Interviewer: The target is a mycothiol-dependent enzyme of the maleylpyruvate isomerase family, from Flaviflexus: MDFVTKERSDLISTFERIGPDAPTLCEGWDTEDLLRHMVTREIYPHITLAAKVPWNFSDAIREKNDHLETASFDELLDIYRKGPQKYSPLQVSALNRAFNTLEYVIHHEDIRRAQTPELGRVLDDEDQKAIWGSLKTTGQVSFAMAPVRIILRSPSMVSSPHSPPSVTRTP

The starting design is a 76-residue minibinder: MEEEYRVKGVLRKNGRELASISRTVTGKVSERELMMYKLIALMALLNALNDYLEENGEELSEDVEYEIEVTVEKLR

Modelled complex:
Amino acid sequence: MDFVTKERSDLISTFERIGPDAPTLCEGWDTEDLLRHMVTREIYPHITLAAKVPWNFSDAIREKNDHLETASFDELLDIYRKGPQKYSPLQVSALNRAFNTLEYVIHHEDIRRAQTPELGRVLDDEDQKAIWGSLKTTGQVSFAMAPVRIILRSPSMVSSPHSPPSVTRTP
Amino acid sequence: MEEEYRVKGVLRKNGRELASISRTVTGKVSERELMMYKLIALMALLNALNDYLEENGEELSEDVEYEIEVTVEKLR
């Protein structure tokens, strides 16, 4: 089990043990608020990314978004246990490590240290290497990521015979 | 004079719309910003597809075509 998967599992166990209504280091958020954030960010990332500007959603999307805002702690925990959806990009291990390693570590500490401020964790050498690798990968992803358009059609995943014309590159 | 773009995404099952998302963007908008809006629309529709399949007990198959289409249209 790699570090990001282990840390996610440990984070879930901590939510289960502590339950809702406990403090976190995220000011203004209890454990239910933090869990809602984690579910939204990981399972429904479009909500987090779109939050800065208004969008028009069809009824199907709107109903799901509204449900997430009112879901109970137990409901949120059930969703979070299931993890990323079957056809989510986060099912790809490299993307999962790049996007989630620091998020899980930071917010796990936000919960743990709110309960016992002096409590630290002893991370073994492999866990420290995974955290360091995530920091390097995140920085390189920022420089190496080109805008990508993905169109999903059965059975092709990354194929479009009618792709929009390429923008002509000029020096 | 301000430019105006519409970013629109549609999820279809065998040509029938299941979900949609749109936004109209006005003013000076970089190419990178437009690509970010397209990515947001794609992610929302992929999520909607996943929800639909789970709710109906279905999986992707060769017999049913699911299409996510995201377009950018310059309005002026």

How does it sit?

Designer: Every structure and binding effect here is computed, not measured. The binder's second strand pairs with the backbone of target Asn56 and Ser58. Its helix lies against target Trp55, Leu49 and His46, while the following loop reaches target Lys86 and Tyr87.

Interviewer: Does the Leu42Trp variant show enhanced predicted affinity over the start?

Designer: Yes, enhanced, and it becomes the best design so far. Both side chains at this helix position rest against target Ile150, but with tryptophan the binder resettles and its Leu39 meets target Phe143. The broad ring probably fills this nonpolar patch better.

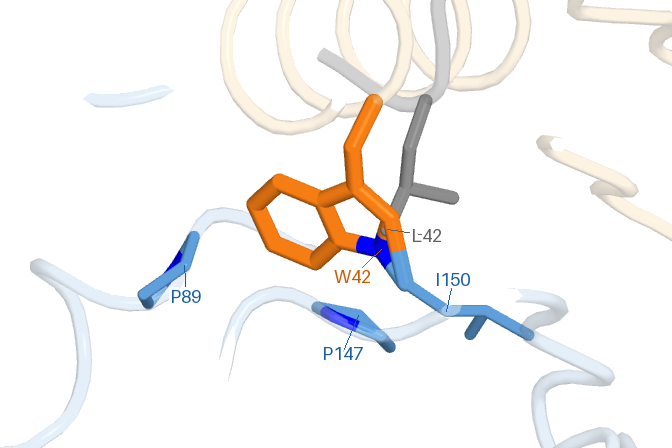
Leu42Trp, with the old side chain gray, the new one orange, and target Pro89, Pro147 and Ile150 blue. In every panel, a dashed line is a polar contact in that particular model; the text goes by what most predictions agree on, which may be fewer bonds.

Interviewer: Is Trp42Leu + Asn50Asp worth pursuing?

Designer: No, it is predicted to bind far worse, and no reliable arrangement of the complex emerges. Binder Asn50, on the helix, had hydrogen-bonded to the backbone of target Lys86 and Tyr87. Since leucine merely restores the starting residue, suspicion falls on aspartate, which adds a charge and lacks asparagine's hydrogen-bond donor.

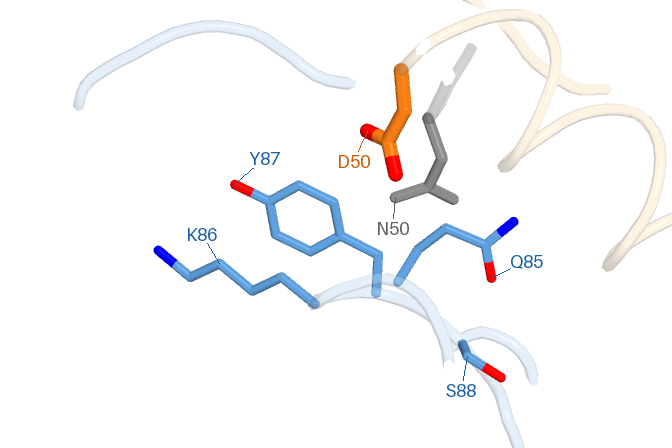
Asn50Asp, shown with target Gln85, Lys86, Tyr87 and Ser88.

Interviewer: Is Arg23Met + Asn47Val an upgrade?

Designer: Yes, a predicted upgrade, and both mutations carry forward. On the binder's second strand, Met23 still touches target Val53 and Trp55, without arginine's hydrogen bond to the Pro54 backbone. On its helix, Val47 stays against target Tyr44 and His46 but gives up hydrogen bonds to Ile43 and Gln85. Binder Asp51 gains a hydrogen bond to target Tyr44, and binder Glu55 a salt bridge to target Lys64. These gains may outweigh the losses, though neither mutation can be credited alone.

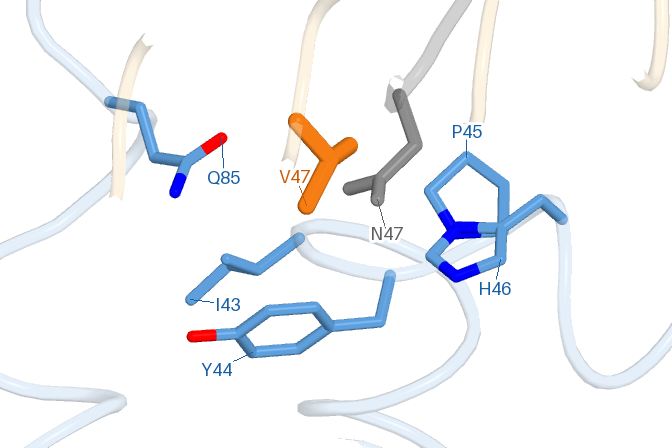
Asn47Val, shown with target Ile43, Tyr44, His46 and Gln85.

Interviewer: Is binding preserved in Arg32Met + Ile40Met?

Designer: No, predicted binding is reduced, so neither stays. Both are helix positions. Binder Arg32 only grazed target Met145, and its replacement finds no lasting partner. Binder Ile40 nestled among target Leu49, Ala50 and Trp55, whereas methionine misses Ala50. The binder also moves, and its Met43 leaves target Leu49. A branched side chain may fit position 40 better.

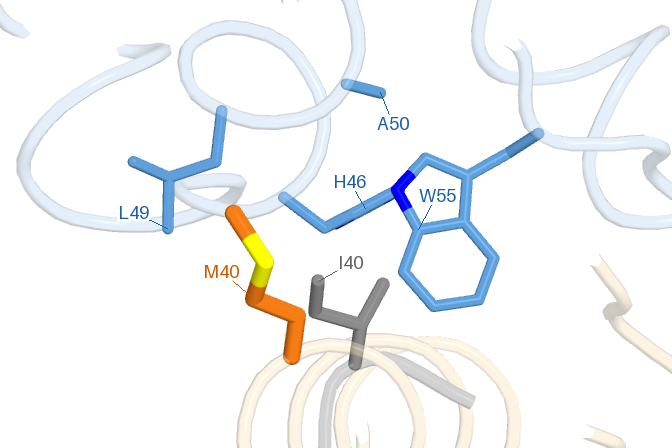
Ile40Met, shown with target His46, Leu49, Ala50 and Trp55.

Interviewer: I only have budget for variants that improve binding. Does Ile21Ala + Met36Glu qualify?

Designer: It qualifies; predicted binding goes up, making this the best design so far. On the second strand, alanine keeps isoleucine's contacts with target Trp55 and Phe57. Helix position 36 has no consistent partner before or after. The binder repositions, bringing its Ala48 against target Ile61. The smaller side chain might allow closer seating, but the mutations aren't separated.

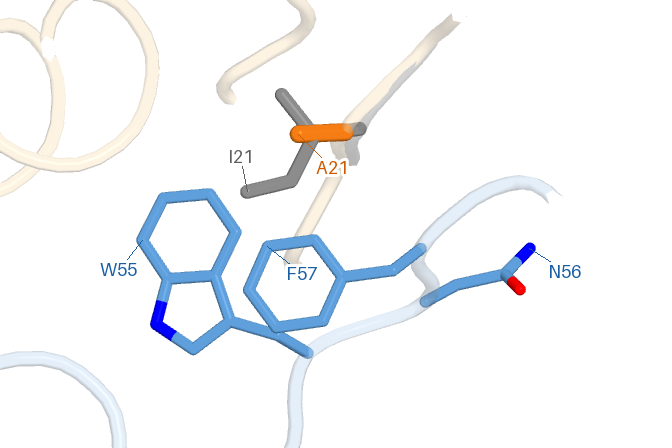
Ile21Ala, with the old binder overlaid on the new placement, beside target Trp55, Asn56 and Phe57.

Interviewer: Is Trp42Met + Val70Leu harmful or helpful to the complex?

Designer: Harmful, by prediction, so both are dropped. Binder Trp42 by now spans target Pro89 and Ile150; methionine keeps Ile150 but trades Pro89 for Val167. On the binder's third strand, position 70 switches its backbone pairing from target Ile151 to Val148. The displaced binder gains some contacts, but its Asp51 loses a hydrogen bond to target Gln85. Either the missing ring or the slipped strand could be responsible.

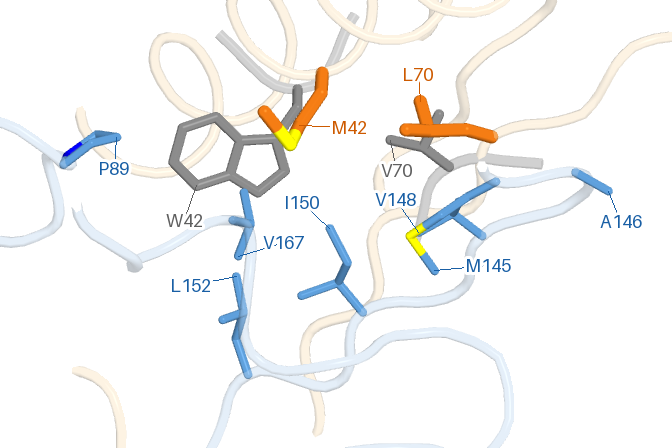
Trp42Met + Val70Leu, shown with target Pro89, Val148, Ile150 and Val167.

Interviewer: Does Met23Val + Tyr66Asp enhance affinity over the best design so far?

Designer: No, predicted affinity is greatly diminished. Binder Val23 still meets target Val53 and Trp55, and third-strand position 66 loses only a glancing touch on target Arg149. However, the binder shifts: despite a new salt bridge, its Tyr37, Leu46 and Ala48 leave target Val53, Pro89 and Ile61, respectively. That may explain the drop, which the local contacts don't.

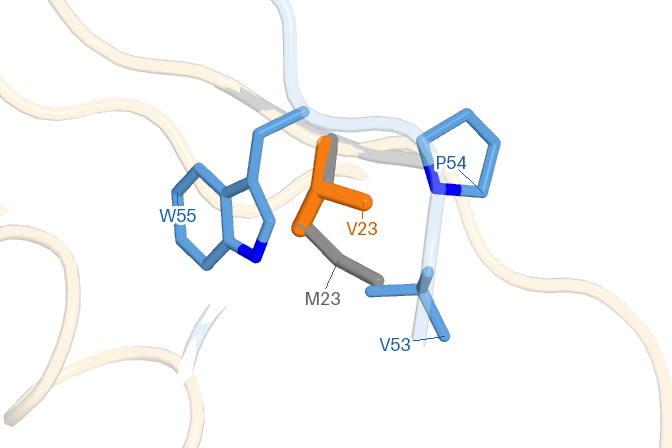
Met23Val, shown with target Val53, Pro54 and Trp55.

Interviewer: Is Tyr66Trp worth pursuing?

Designer: Not for binding; the prediction is about unchanged, so tyrosine stays. The faint contact with target Arg149 becomes a hydrogen bond between backbones, while binder Tyr37 loses target Val53. The larger ring itself appears to add little.

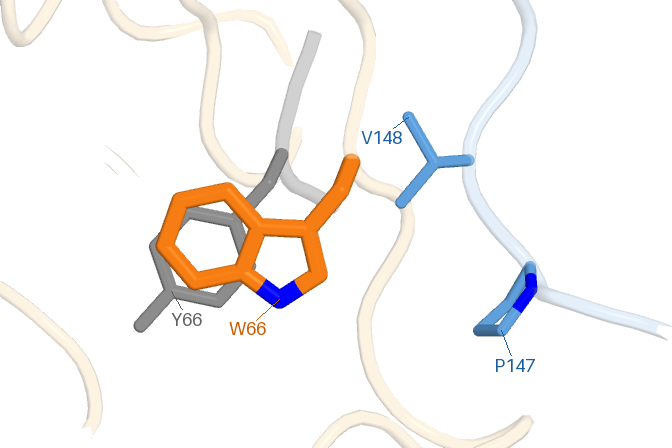
Tyr66Trp, shown with target Pro147 and Val148.

Interviewer: Is Leu45Ala an upgrade?

Designer: No, more of a predicted sidegrade, and it isn't kept. This helix leucine only brushes target Ile61, and alanine makes no persistent contact. Binder Tyr37 again parts from target Val53. The leucine apparently contributes little to the interface.

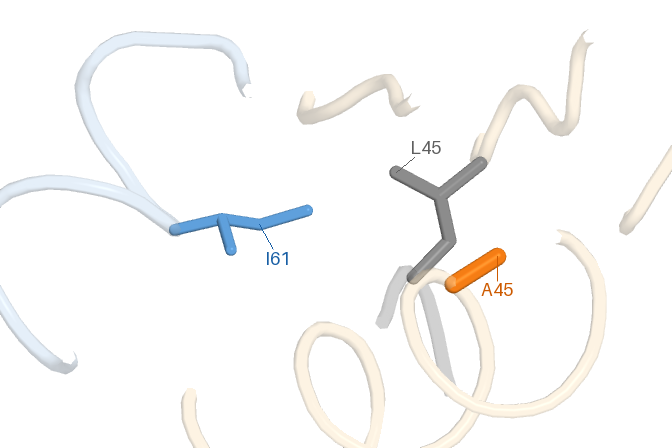
Leu45Ala, shown with target Ile61.

Interviewer: Does Met43Glu + Ala48Val preserve binding?

Designer: No, computed binding is reduced. On the binder's helix, position 43 exchanges target Leu49 for Pro45, while Val48 keeps target Ile61 and adds Ala60. Placing a charge against a nonpolar patch is a plausible cost, though the bulkier valine could also matter.

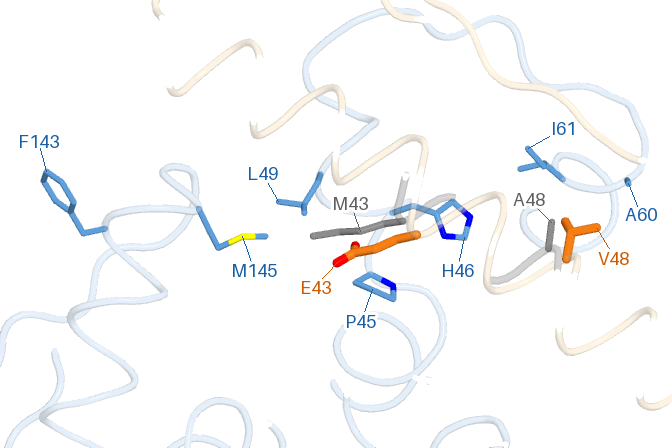
Met43Glu + Ala48Val, shown with target Pro45, Leu49, Ala60 and Ile61.

Interviewer: Does Val47Glu + Glu59Leu earn a place in my budget?

Designer: It doesn't; predicted binding is flat. Binder Glu47 retains target Tyr44 and His46, adds Pro45, and hydrogen-bonds to His46 and Gln85. In the binder's loop, Leu59 merely leans on target Lys86, where glutamate formed a salt bridge. Gain and loss may cancel, or both may be small.

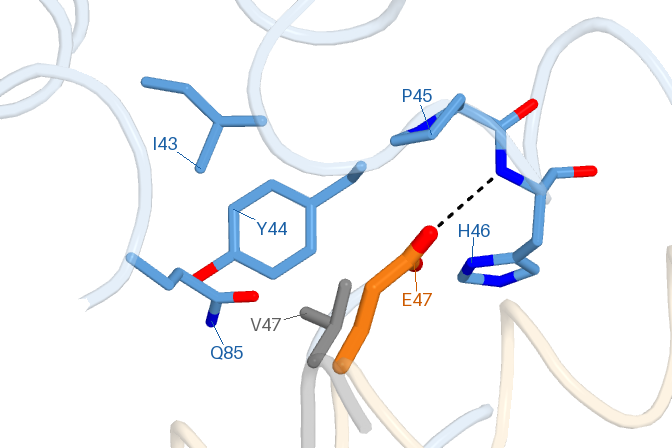
Val47Glu, shown with target Tyr44, Pro45, His46 and Gln85.

Interviewer: Does Trp42Val + Val47Thr help or harm the complex?

Designer: It is predicted to be very harmful. Binder Val42 touches target Ile150 and Phe143 but no longer reaches Pro89. Binder Thr47 keeps valine's neighbors, target Tyr44 and His46, with a hydroxyl replacing a methyl. Since position 47 seems to tolerate glutamate, I suspect the loss of tryptophan more, though this pair can't establish that.

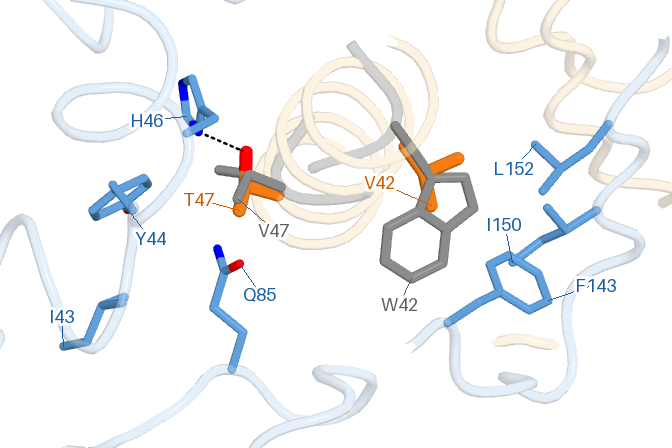
Trp42Val + Val47Thr, shown with target Tyr44, His46, Phe143 and Ile150.

Interviewer: Is affinity enhanced with Lys38Arg + Ala44Ser?

Designer: No, it is diminished in the prediction. Helix position 38 swaps a marginal contact with target Arg153 for one with Met157. Binder Ser44 sits against target His46, as alanine did. Elsewhere, binder Tyr37 loses target Trp55, and binder Asp51 its hydrogen bond to target Gln85. Serine's hydroxyl might disturb a snug fit, but the cause is unclear.

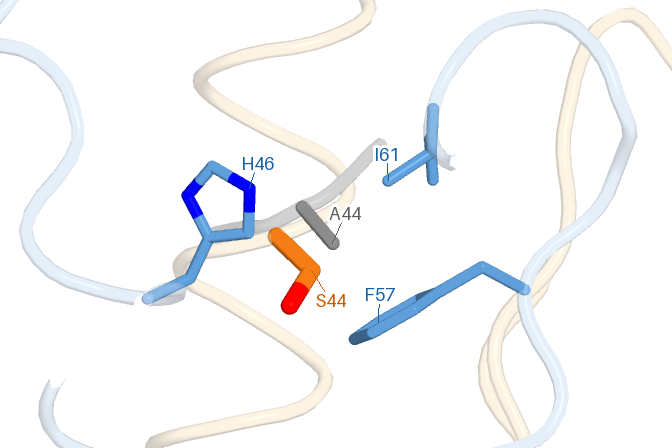
Ala44Ser, shown with target His46, Phe57 and Ile61.

Interviewer: Is Asn50Thr + Leu60Tyr one to pursue?

Designer: No, it is expected to bind far worse. Binder Thr50 keeps target Gln85 but loses both packing and hydrogen bonding with Tyr87. In the binder's loop, Leu60 had held that same tyrosine, along with target Pro147 and Val148; its replacement goes to target Arg153 instead. Releasing target Tyr87 at both positions probably explains the large loss.

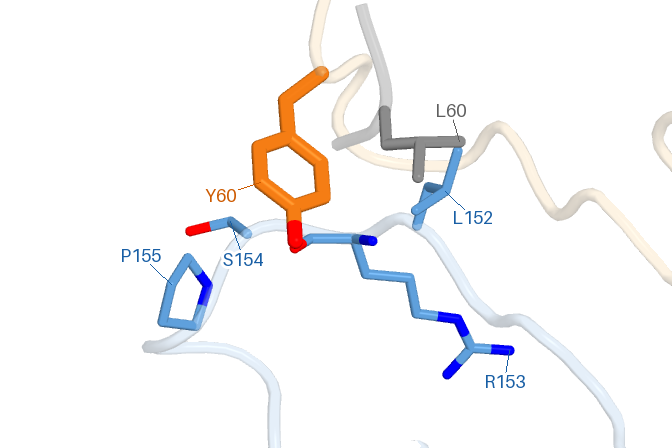
Leu60Tyr, with the old binder overlaid on the new placement, beside target Leu152, Arg153, Ser154 and Pro155.

Interviewer: Would Tyr37Arg + Ile40Val be an upgrade?

Designer: No, it is modelled as a sidegrade and isn't adopted. On the binder's helix, Arg37 keeps tyrosine's contacts with target Val53 and Trp55, and Val40 keeps isoleucine's with target Leu49, Ala50 and Trp55. Arginine's long stem and flat tip can plausibly stand in for a ring, while valine preserves the branching.

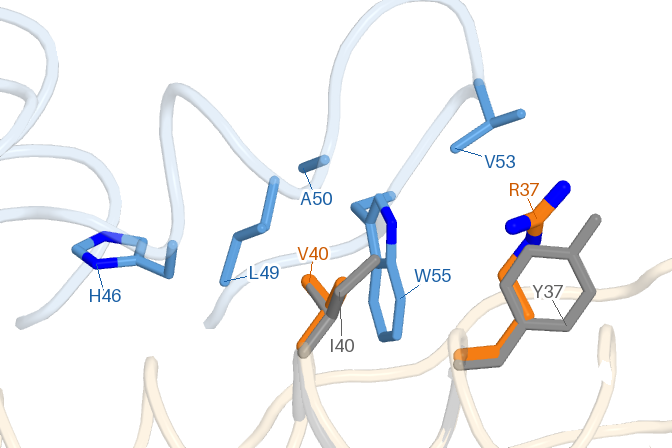
Tyr37Arg + Ile40Val, shown with target Leu49, Ala50, Val53 and Trp55.

Interviewer: Which design is best overall?

Designer: The one carrying Ile21Ala + Arg23Met + Met36Glu + Leu42Trp + Asn47Val. It has a confidently modelled interface and is predicted to bind far better than the start: MEEEYRVKGVLRKNGRELASASMTVTGKVSERELMEYKLIAWMALLVALNDYLEENGEELSEDVEYEIEVTVEKLR

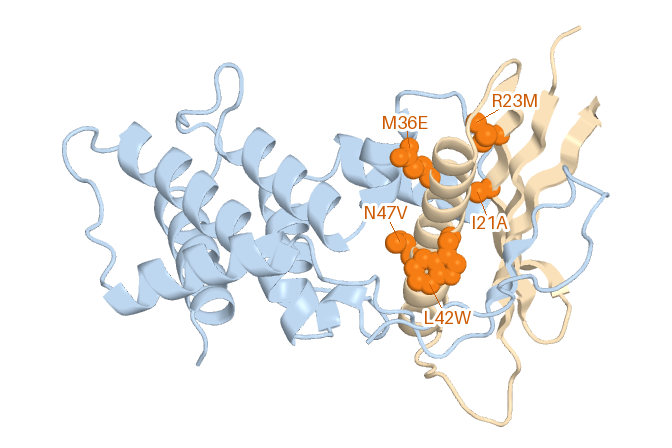
The final complex, with the target pale blue, the binder pale orange, and side chains that differ from the start as orange spheres.

Interviewer: What does this target want from a binder?

Designer: The predictions favor a largely nonpolar helix face supported by backbone pairing: the binder's second strand with target Asn56 and Ser58, and its third with target Arg149 and Ile151. The clearest side-chain preference is tryptophan at binder position 42, against target Pro89 and Ile150. Around target Tyr87, they favor binder Asn50, with its hydrogen-bonding amide, and the aliphatic Leu60.

From paired mutations, and so less certainly, they favor surrounding target Trp55 with a small binder residue at 21, methionine at 23, tyrosine or arginine at 37, and isoleucine or valine at 40. Binder Met43 suits target Leu49, and binder Ala44 and Val47 suit target His46, though 47 also appears to accept glutamate. Binder glutamates complement target Lys64, Lys82, Lys86, Arg149 and Arg153.

The predictions argue against shrinking binder Trp42, placing an acid at 43, 50 or possibly 66, and changes that slip the strand pairing or let go of target Tyr87.